Changes to a nanobody against UPF0235 protein SAMN05444272_3700

Target sequence: MSGAAKPWRLSGDDILIDVRLTPKAAKDGVDGLEILSDGRPVLKARVRAVPEKGAANKALTQLMAKTLGLPKSAVALDSGSTSRLKTLRIANPDADTQAQLDALCAEPSS

Starting nanobody (numbered sequentially, with no antibody scheme): QVQLVESGGGLVQAGGSLRLSCAASGSLSDIYRAGWYRQAPGKQRELVAAIYFNGRIAYADSVKGRFTLSRDNAKNTVYLQMNSLKPEDTAVYYCNVVSDESYWGQGTQVTVSS

Here is the predicted structure of the unmutated complex.
């Protein structure tokens, strides 16, 4: 009811995804949609990697590629290198990438 | 070097069954996704079924209940059991495996006659 809020959008032929990252977590995982206090929708993600020397950023792009079933080279950091709020870029998404992103956002909404 | 070998395609009457196999050769690291796409003449390639790293399986709505995707990790092989085939299932079927890169088979023709 509150909305068609999506943490992702088209950018030319690419997809941009807004993510809130928690480093040093017990397990890697993508945990679904969160609406930030300022109203922005993001995907929550956790990585075990420490937030040093880009390790957490690398772990995030790899986690997102694995989660979406995309090759590693398809996912890159677009912005937020030193921030917990990050934007990822999916280059050359495949035909079902949008449906998979929507599925990640649907749990646990009703 | 990774190669995907597809088998099992062919001509079958409507209502019949086929089983497609896709075996990966060479060194593969972690497999993020494996499955099948199809492309009929004049249409875009579409996902038929995929199994993800965590064991989740996605099916196209048009094949749910008729097609079953399965995986044999020991053999690096995925199978697509296609039952209750319809003429609309006629297409070239492509195996796709995603790990560090995306790998595609050369395709196998499935033709369903009435």
């Amino acid at each position: 009811m509150s909305g068609a809020a999506k943490p992702w959008r088209l950018s030319g032929d690419d997809i941009l995804i807004d993510v809130r990252l928690t480093p040093k977590a017990a397990k890697d995982g993508v945990d679904g949609l969160e609406i930030l206090s300022d109203g922005r929708p993001v995907l929550k993600a956790r990585v075990r990697a420490v937030p040093e020397k880009g390790a957490a950023n690398k772990a995030l792009t790899q986690l997102m590629a694995k989660t979406l079933g995309l090759p590693k080279s398809a996912v890159a950091l677009d912005s937020g290198s030193t921030s917990r709020l990050k934007t990822l870029r999916i280059a050359n998404p495949d035909a079902d990438t949008q449906a998979q992103l929507d599925a990640l956002c649907a749990e646990p909404s009703s | 070097q990774v190669q995907l070998v597809e088998s099992g395609g062919g001509l079958v009457q409507a209502g019949g069954s086929l089983r497609l196999s896709c075996a990966a050769s060479g060194s593969l690291s972690d497999i993020y996704r494996a499955g099948w796409y199809r492309q009929a003449p004049g249409k875009q390639r579409e996902l038929v079924a995929a199994i993800y790293f965590n064991g989740r399986i996605a099916y196209a709505d048009s094949v749910k209940g008729r097609f079953t995707l399965s995986r044999d990790n020991a053999k690096n092989t995925v199978y697509l059991q296609m039952n209750s085939l319809k003429p609309e299932d006629t297409a070239v079927y492509y195996c796709n495996v995603v790990s560090d890169e995306s790998y595609w088979g050369q395709g196998t023709q499935v033709t369903v006659s009435s």

All structures and outcomes here were computed, and none was confirmed by experiment.

1. The first variant carried p.Asp30Gly in CDR1, where the binder's Asp30 only grazed target Lys66. The change was predicted to be tolerated, with binding about level, and the parent sequence was kept. Gly30 had no lasting contact with the target, which suggested that the aspartate contributed little in this setting.

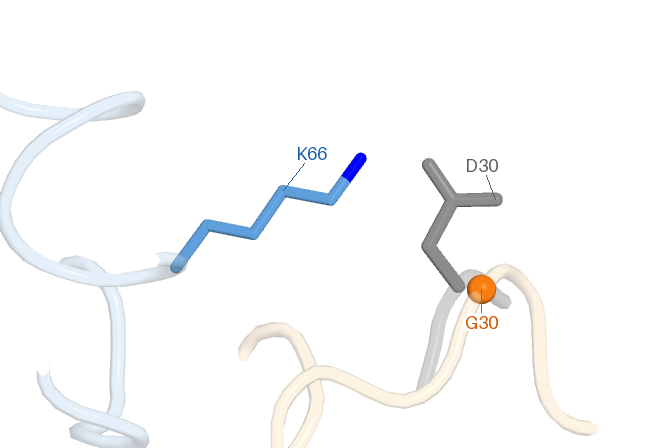
The p.Asp30Gly change near target Lys66, with the old side chain in gray, the new residue in orange and the target in blue. Only one of the repeated predictions is pictured each time, with dashes for its possible hydrogen bonds; the description keeps to bonds found in a majority of the models.

2. This variant combined p.Tyr32Lys, p.Phe53Trp, p.Val98Ile and p.Ser102Ala. The binder's Tyr32 (CDR1) lay against target Ala65 and Lys66, and its Phe53 (CDR2) against the same lysine. In CDR3, Val98 covered target Gly69, Leu70 and Pro71, while Ser102 brushed that proline. Predicted binding was far weaker, and the changes were dropped. The binder could not be placed reliably. Putting a lysine beside target Lys66 may have exchanged packing for repulsion, although no single change could be blamed.

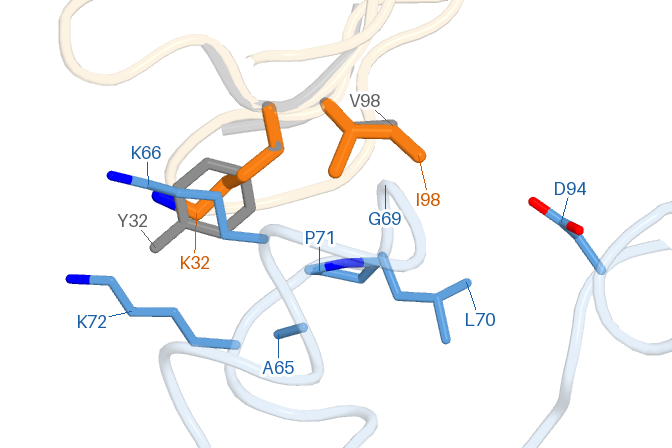
The p.Tyr32Lys and p.Val98Ile changes, overlaid on the parent pose near target Ala65, Lys66 and Gly69 to Lys72.

3. In CDR1, p.Arg33Gly removed a side chain that formed salt bridges with target Asp94 and Asp96, rested on target Gly69 and hydrogen bonded to its backbone. This was predicted to be severely damaging, so Arg33 stayed. No dependable complex emerged. The long, charged arginine probably anchored the binder across two target loops, and glycine may also have loosened CDR1.

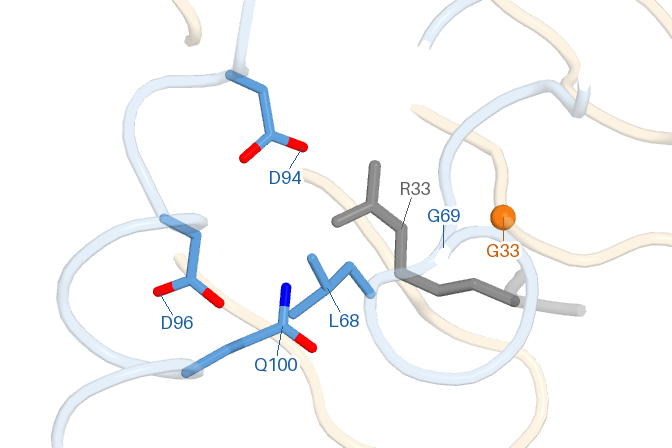
The p.Arg33Gly change beside target Gly69, Asp94 and Asp96.

4. The change p.Val98Gln put a polar amide in CDR3, where valine had packed against target Gly69, Leu70 and Pro71. The variant was expected to be a weaker binder and was set aside. Gln98 only skimmed those residues, and the backbone hydrogen bond between binder Asp100 and target Lys72 disappeared. Glutamine seemed a poor match for this nonpolar patch and may have displaced the neighboring backbone.

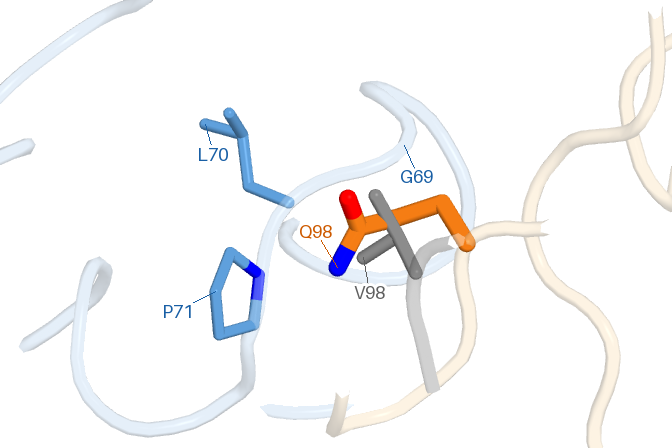
The p.Val98Gln change facing target Gly69, Leu70 and Pro71.

5. Next, p.Asp100Glu lengthened an acidic CDR3 residue whose backbone was hydrogen bonded to that of target Lys72. Predicted binding was stronger, and this variant became the parent sequence. Glu100 kept the backbone bond, packed along the lysine and formed a salt bridge with it. The extra methylene probably gave the side chain the reach for both new interactions.

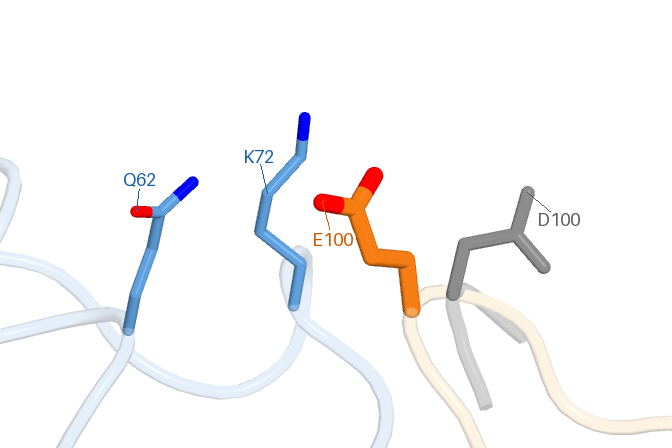
The p.Asp100Glu change with target Gln62 and Lys72.

6. The adjacent change p.Ser99Pro replaced a CDR3 serine that lightly touched target Leu70 and Pro71. It was predicted to impair binding greatly and was not kept. Pro99 held no steady target contact, although binder Arg33 gained a salt bridge to target Asp96. Such small contact differences did not explain the loss. Proline restricts the backbone and lacks an amide hydrogen, so it may have distorted the stretch between binder Val98 and Glu100.

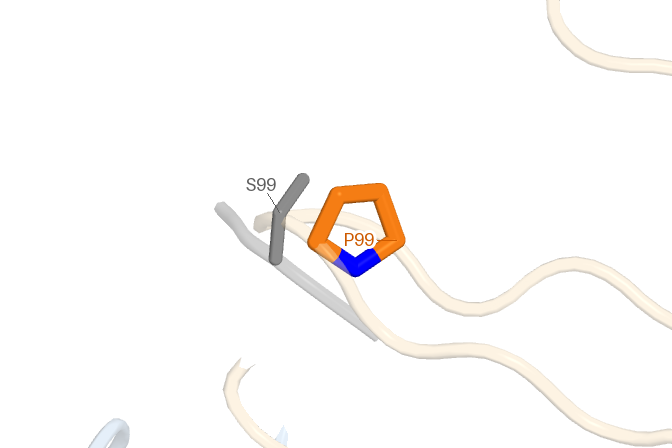
The p.Ser99Pro change, with no target residue near enough to draw.

7. The changes p.Arg33Met, p.Tyr52Phe, p.Phe53Leu and p.Glu101Asp came together. Binder Arg33 had engaged target Gly69 and Asp94. In CDR2, Tyr52 had packed against target Leu68, Gly69 and Gln100 and hydrogen bonded to target Asp96, while Phe53 leaned on target Lys66. Glu101 in CDR3 had just reached target Pro71. The variant was expected to be a much weaker binder and was discarded. Its position on the target was uncertain. Loss of the arginine's charge was a plausible cause, given variant 3, but the other changes could have contributed.

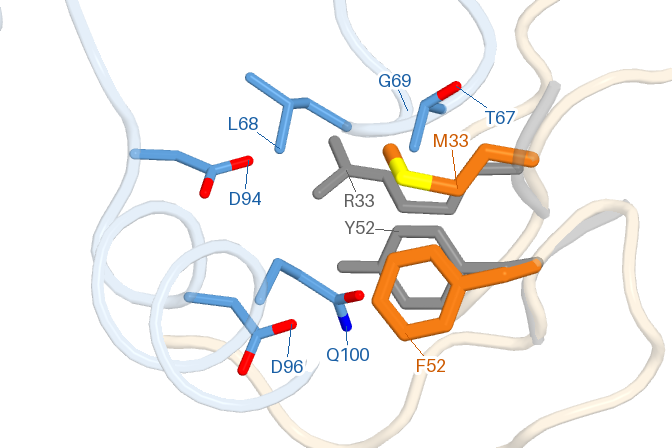
The p.Tyr52Phe and p.Arg33Met changes, overlaid on the parent pose near target Gly69, Asp94, Asp96 and Gln100.

8. The pair p.Tyr32Lys and p.Phe53Leu replaced both binder rings that lay against target Lys66. The tyrosine also contacted target Ala65 and Gly69 in this parent. The pair was predicted to be highly damaging, and the parent sequence stood. No reliable binding arrangement was found. The rings probably cradled the hydrocarbon stem of the target lysine, a role that a like charge and a smaller aliphatic group would fill poorly.

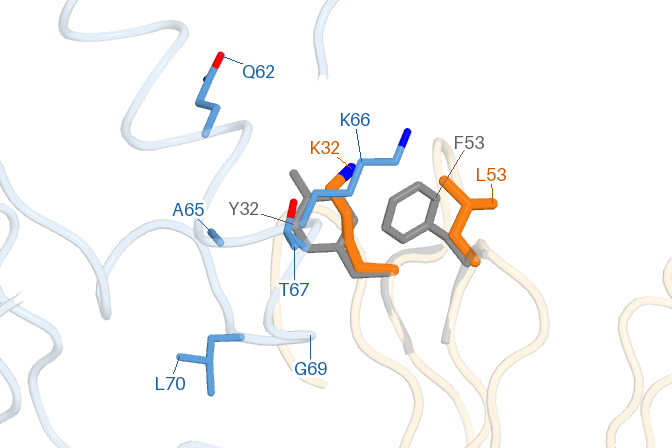
The p.Tyr32Lys and p.Phe53Leu changes, overlaid on the parent pose beside target Ala65, Lys66 and Gly69.

9. Two positive charges entered CDR2 through p.Tyr52Arg and p.Ala58Lys. Binder Tyr52 had contacted target Leu68, Gly69, Asp96 and Gln100, and binder Ala58 had marginal contact with that aspartate. Predicted binding was much weaker, and neither change was retained. The complex could not be modelled with confidence. Despite the nearby acid, the long side chains may have lacked room or been repelled by the binder's own Arg33.

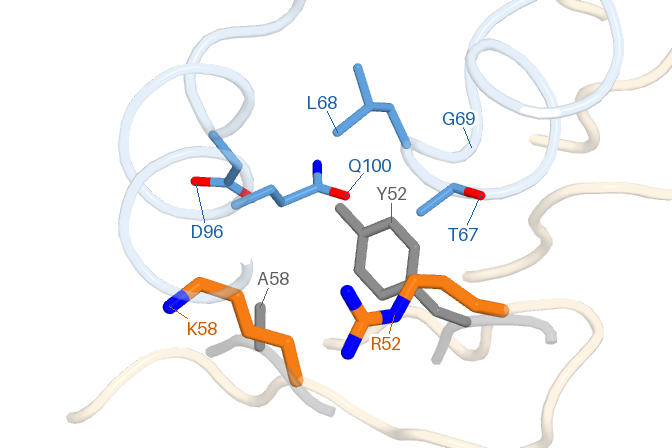
The p.Tyr52Arg and p.Ala58Lys changes near target Leu68, Gly69, Asp96 and Gln100.

10. This variant moved a negative charge from CDR1 to CDR2 with p.Asp30Ser and p.Asn54Asp. Binder Asp30 had grazed target Lys66, and binder Asn54 had no regular partner on the target. The combination was predicted to be advantageous and became the parent sequence. Neither new residue made a persistent target contact. Binder Arg56 gained a hydrogen bond to the backbone of target Thr67, while binder Arg33 lost its bond to the backbone of target Gly69. The benefit may have come indirectly from a shift in the loops, but the contacts left its source unclear.

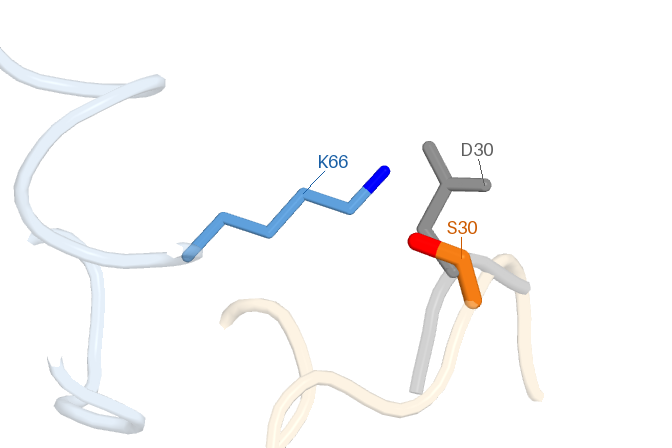
The p.Asp30Ser change near target Lys66.

11. The next set was p.Leu28Ile and p.Ser30Asp in CDR1, with p.Tyr52Asn and p.Gly55Asp in CDR2. Of the old residues, only Tyr52 had steadily engaged the target, at Leu68, Gly69, Asp96 and Gln100. The set was predicted to improve binding and was carried forward whole. The restored Asp30 formed a salt bridge with target Lys66, and Asn52 hydrogen bonded to target Gln100, whereas Ile28 and Asp55 made no lasting contact. Binder Tyr37, Leu47 and Ala58 gained packing against target Asp94, Ala95 and Asp96, respectively. A smaller residue at position 52 may have let the framework settle closer to that loop, though no change was tested alone.

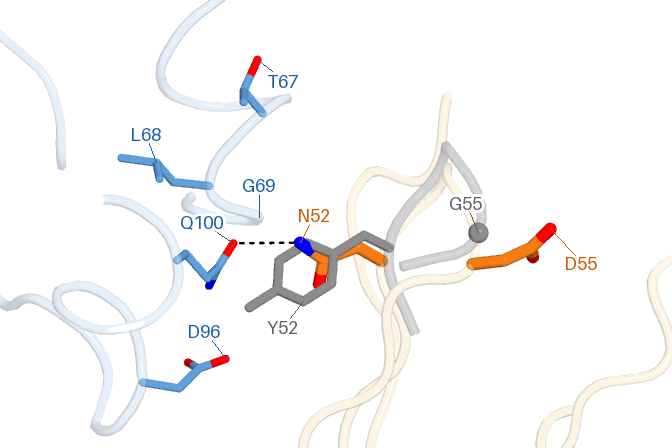
The p.Tyr52Asn and p.Gly55Asp changes with target Thr67 to Gly69, Asp96 and Gln100.

12. Here p.Val98Ile was tried by itself, at a binder valine that now rested on target Leu70 and Pro71. Predicted binding was essentially unchanged, and valine remained in the parent sequence. Ile98 kept both contacts and also reached target Gly69. The site appeared to accept either branched hydrophobic residue, making this change an unlikely main cause of the loss in variant 2.

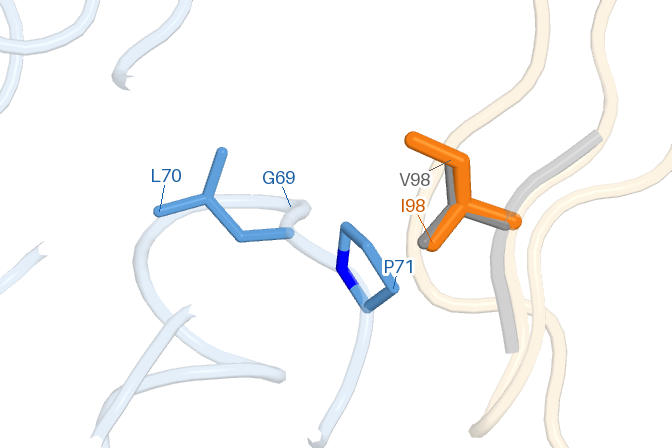
The p.Val98Ile change facing target Gly69, Leu70 and Pro71.

13. This variant carried p.Asp30Asn, p.Phe53Tyr, p.Glu100Ser and p.Ser102Gln. Binder Asp30 had formed a salt bridge with target Lys66, against which binder Phe53 packed. In CDR3, Glu100 had held target Lys72 by packing and a backbone bond, and Ser102 had rested on target Pro71. It was expected to be a weaker binder and was dropped. Tyr53 and Gln102 preserved their predecessors' contacts, but Asn30 lost the salt bridge and Ser100 kept only the backbone bond. Binder Leu47 and Ala58 also lost their packing against target Ala95 and Asp96, respectively. Removing two acids that faced lysines was the likeliest explanation.

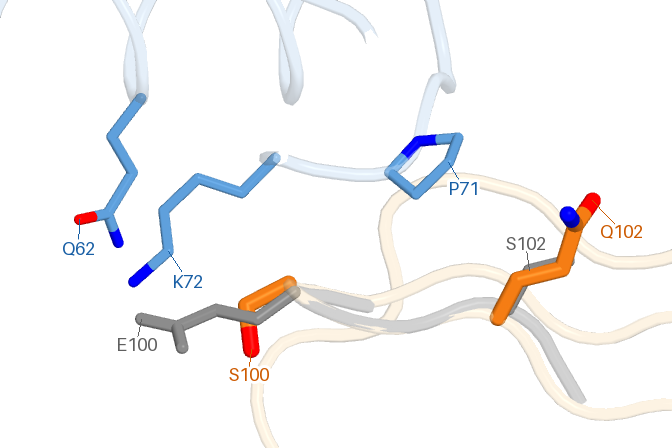
The p.Glu100Ser and p.Ser102Gln changes near target Gln62, Pro71 and Lys72.

14. In CDR1, p.Asp30Glu accompanied p.Arg33Phe. The aspartate had paired with target Lys66, and the arginine had bridged to target Asp94 and Asp96 while lying against target Gly69. The changes were predicted to impair binding severely and were not adopted. No trustworthy placement was obtained. As in variants 3 and 7, losing Arg33 was the probable cause, since a phenyl ring offers bulk but cannot pair with carboxylates.

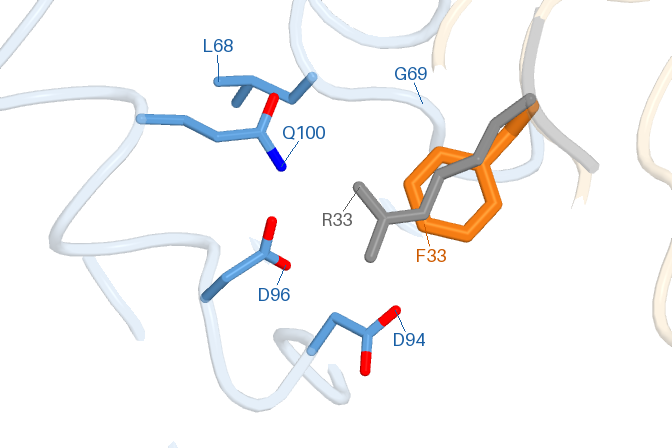
The p.Arg33Phe change, overlaid on the parent pose beside target Gly69, Asp94 and Asp96.

15. In CDR2, p.Phe53Gly was combined with p.Arg56Lys. The phenylalanine had leaned on target Lys66, and the arginine had hydrogen bonded to target Gln100 and the backbone of target Thr67. Predicted binding was weaker, leaving the parent sequence in place. Gly53 had no stable contact, and Lys56 exchanged the arginine's bonds for a salt bridge with target Glu107. Binder Tyr32 gained packing against target Gly69. These new contacts apparently did not make up for those lost.

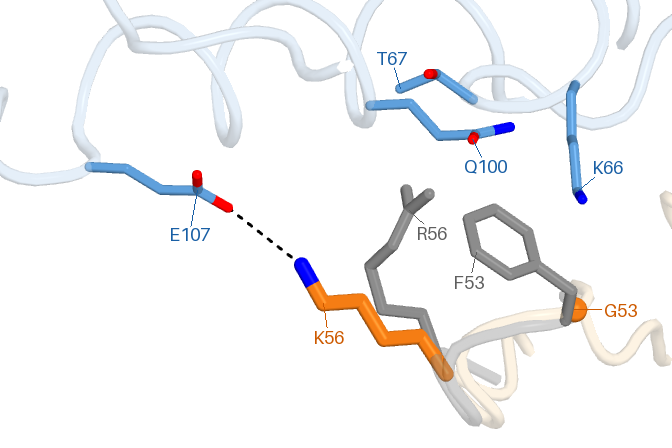
The p.Arg56Lys and p.Phe53Gly changes with target Lys66, Thr67, Gln100 and Glu107.

16. The change p.Phe53Gly was then made alone, again removing the ring that lay against target Lys66. It was predicted to be damaging and was not kept. Gly53 made no steady contact, and binder Tyr32 again picked up target Gly69. Loss of the ring therefore seemed sufficient to explain variant 15, leaving the effect of p.Arg56Lys unresolved.

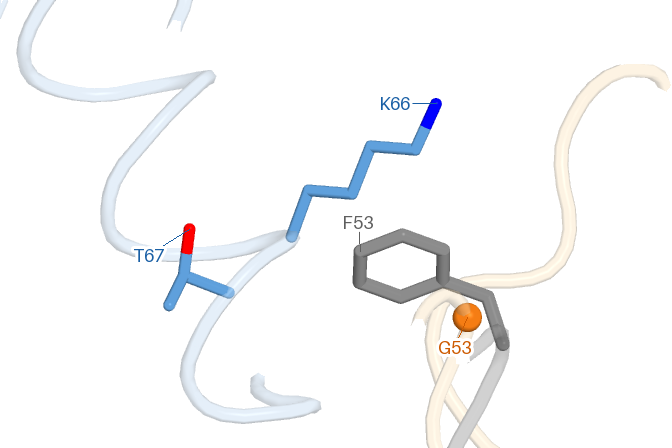
The p.Phe53Gly change beside target Lys66 and Thr67.

17. CDR3 received p.Val98His and p.Glu100Leu. The valine had sat on target Leu70 and Pro71, and the glutamate had packed along target Lys72 and shared a backbone hydrogen bond with it. The variant was expected to be a far weaker binder and was rejected. Its contacts could not be assigned reliably. Histidine may have suited the nonpolar patch poorly, as glutamine seemed to, while leucine offered no charge to complement the lysine.

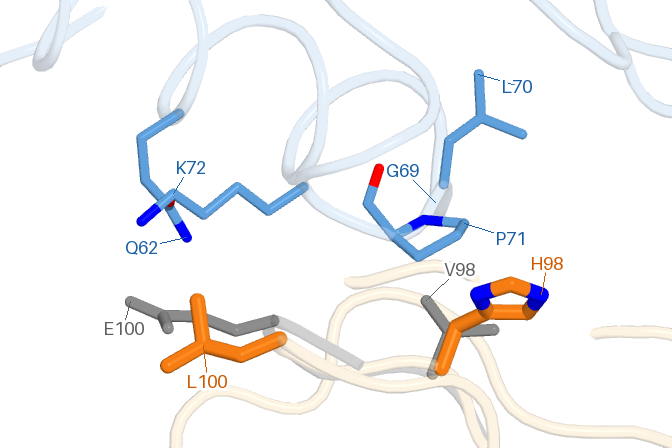
The p.Val98His and p.Glu100Leu changes, overlaid on the parent pose near target Leu70, Pro71 and Lys72.

18. This variant combined p.Ile28Leu, p.Tyr32Lys, p.Phe53Leu and p.Ser99Asp. Binder Ile28 had no consistent target contact, whereas Tyr32 met target Ala65 and Lys66 and the Phe53 ring met the same lysine. Binder Ser99 brushed target Leu70, Pro71 and Lys72. The set was predicted to be very damaging, and the parent sequence was retained. No convincing complex was modelled. Every variant carrying Lys32 fared this badly, but each also altered binder Phe53, so the lysine's own effect was never isolated.

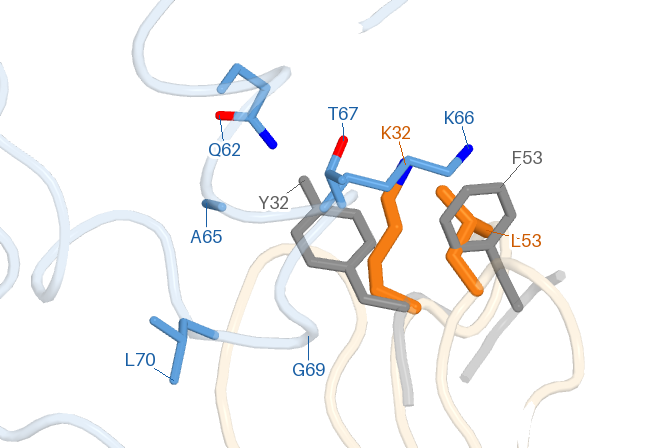
The p.Tyr32Lys and p.Phe53Leu changes, overlaid on the parent pose near target Ala65, Lys66 and Thr67.

The best design was variant 11, with far stronger predicted binding than the starting nanobody and a confidently modelled interface. Its net changes were p.Leu28Ile, p.Tyr52Asn, p.Asn54Asp, p.Gly55Asp and p.Asp100Glu.

Final sequence: QVQLVESGGGLVQAGGSLRLSCAASGSISDIYRAGWYRQAPGKQRELVAAINFDDRIAYADSVKGRFTLSRDNAKNTVYLQMNSLKPEDTAVYYCNVVSEESYWGQGTQVTVSS

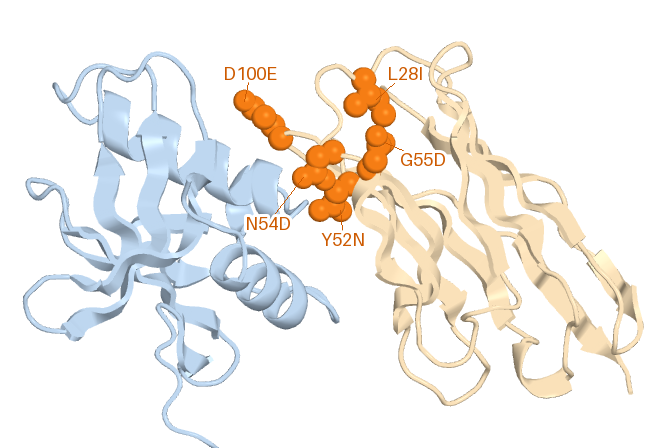
The whole final complex, with the target in pale blue, the binder in pale orange and side chains that differ from the start as orange spheres.

The predictions favored a binder with arginine at position 33, facing target Asp94 and Asp96, and aromatic rings at 32 and 53 against target Lys66. Aspartate at 30 could pair with that lysine, although it was dispensable in the starting design. In CDR3, they favored valine or isoleucine at 98 over target Leu70 and Pro71, and glutamate at 100 alongside target Lys72. In the preferred CDR2, Asn52 and Arg56 hydrogen bonded to target Gln100, while binder Tyr37, Leu47 and Ala58 covered the target loop from Asp94 to Asp96. The predictions argued against replacing binder Arg33, and against glycine at 53, glutamine at 98 and proline at 99. On the evidence of combined changes only, they also disfavored lysine at 32, histidine at 98 and added positive charges at 52 and 58.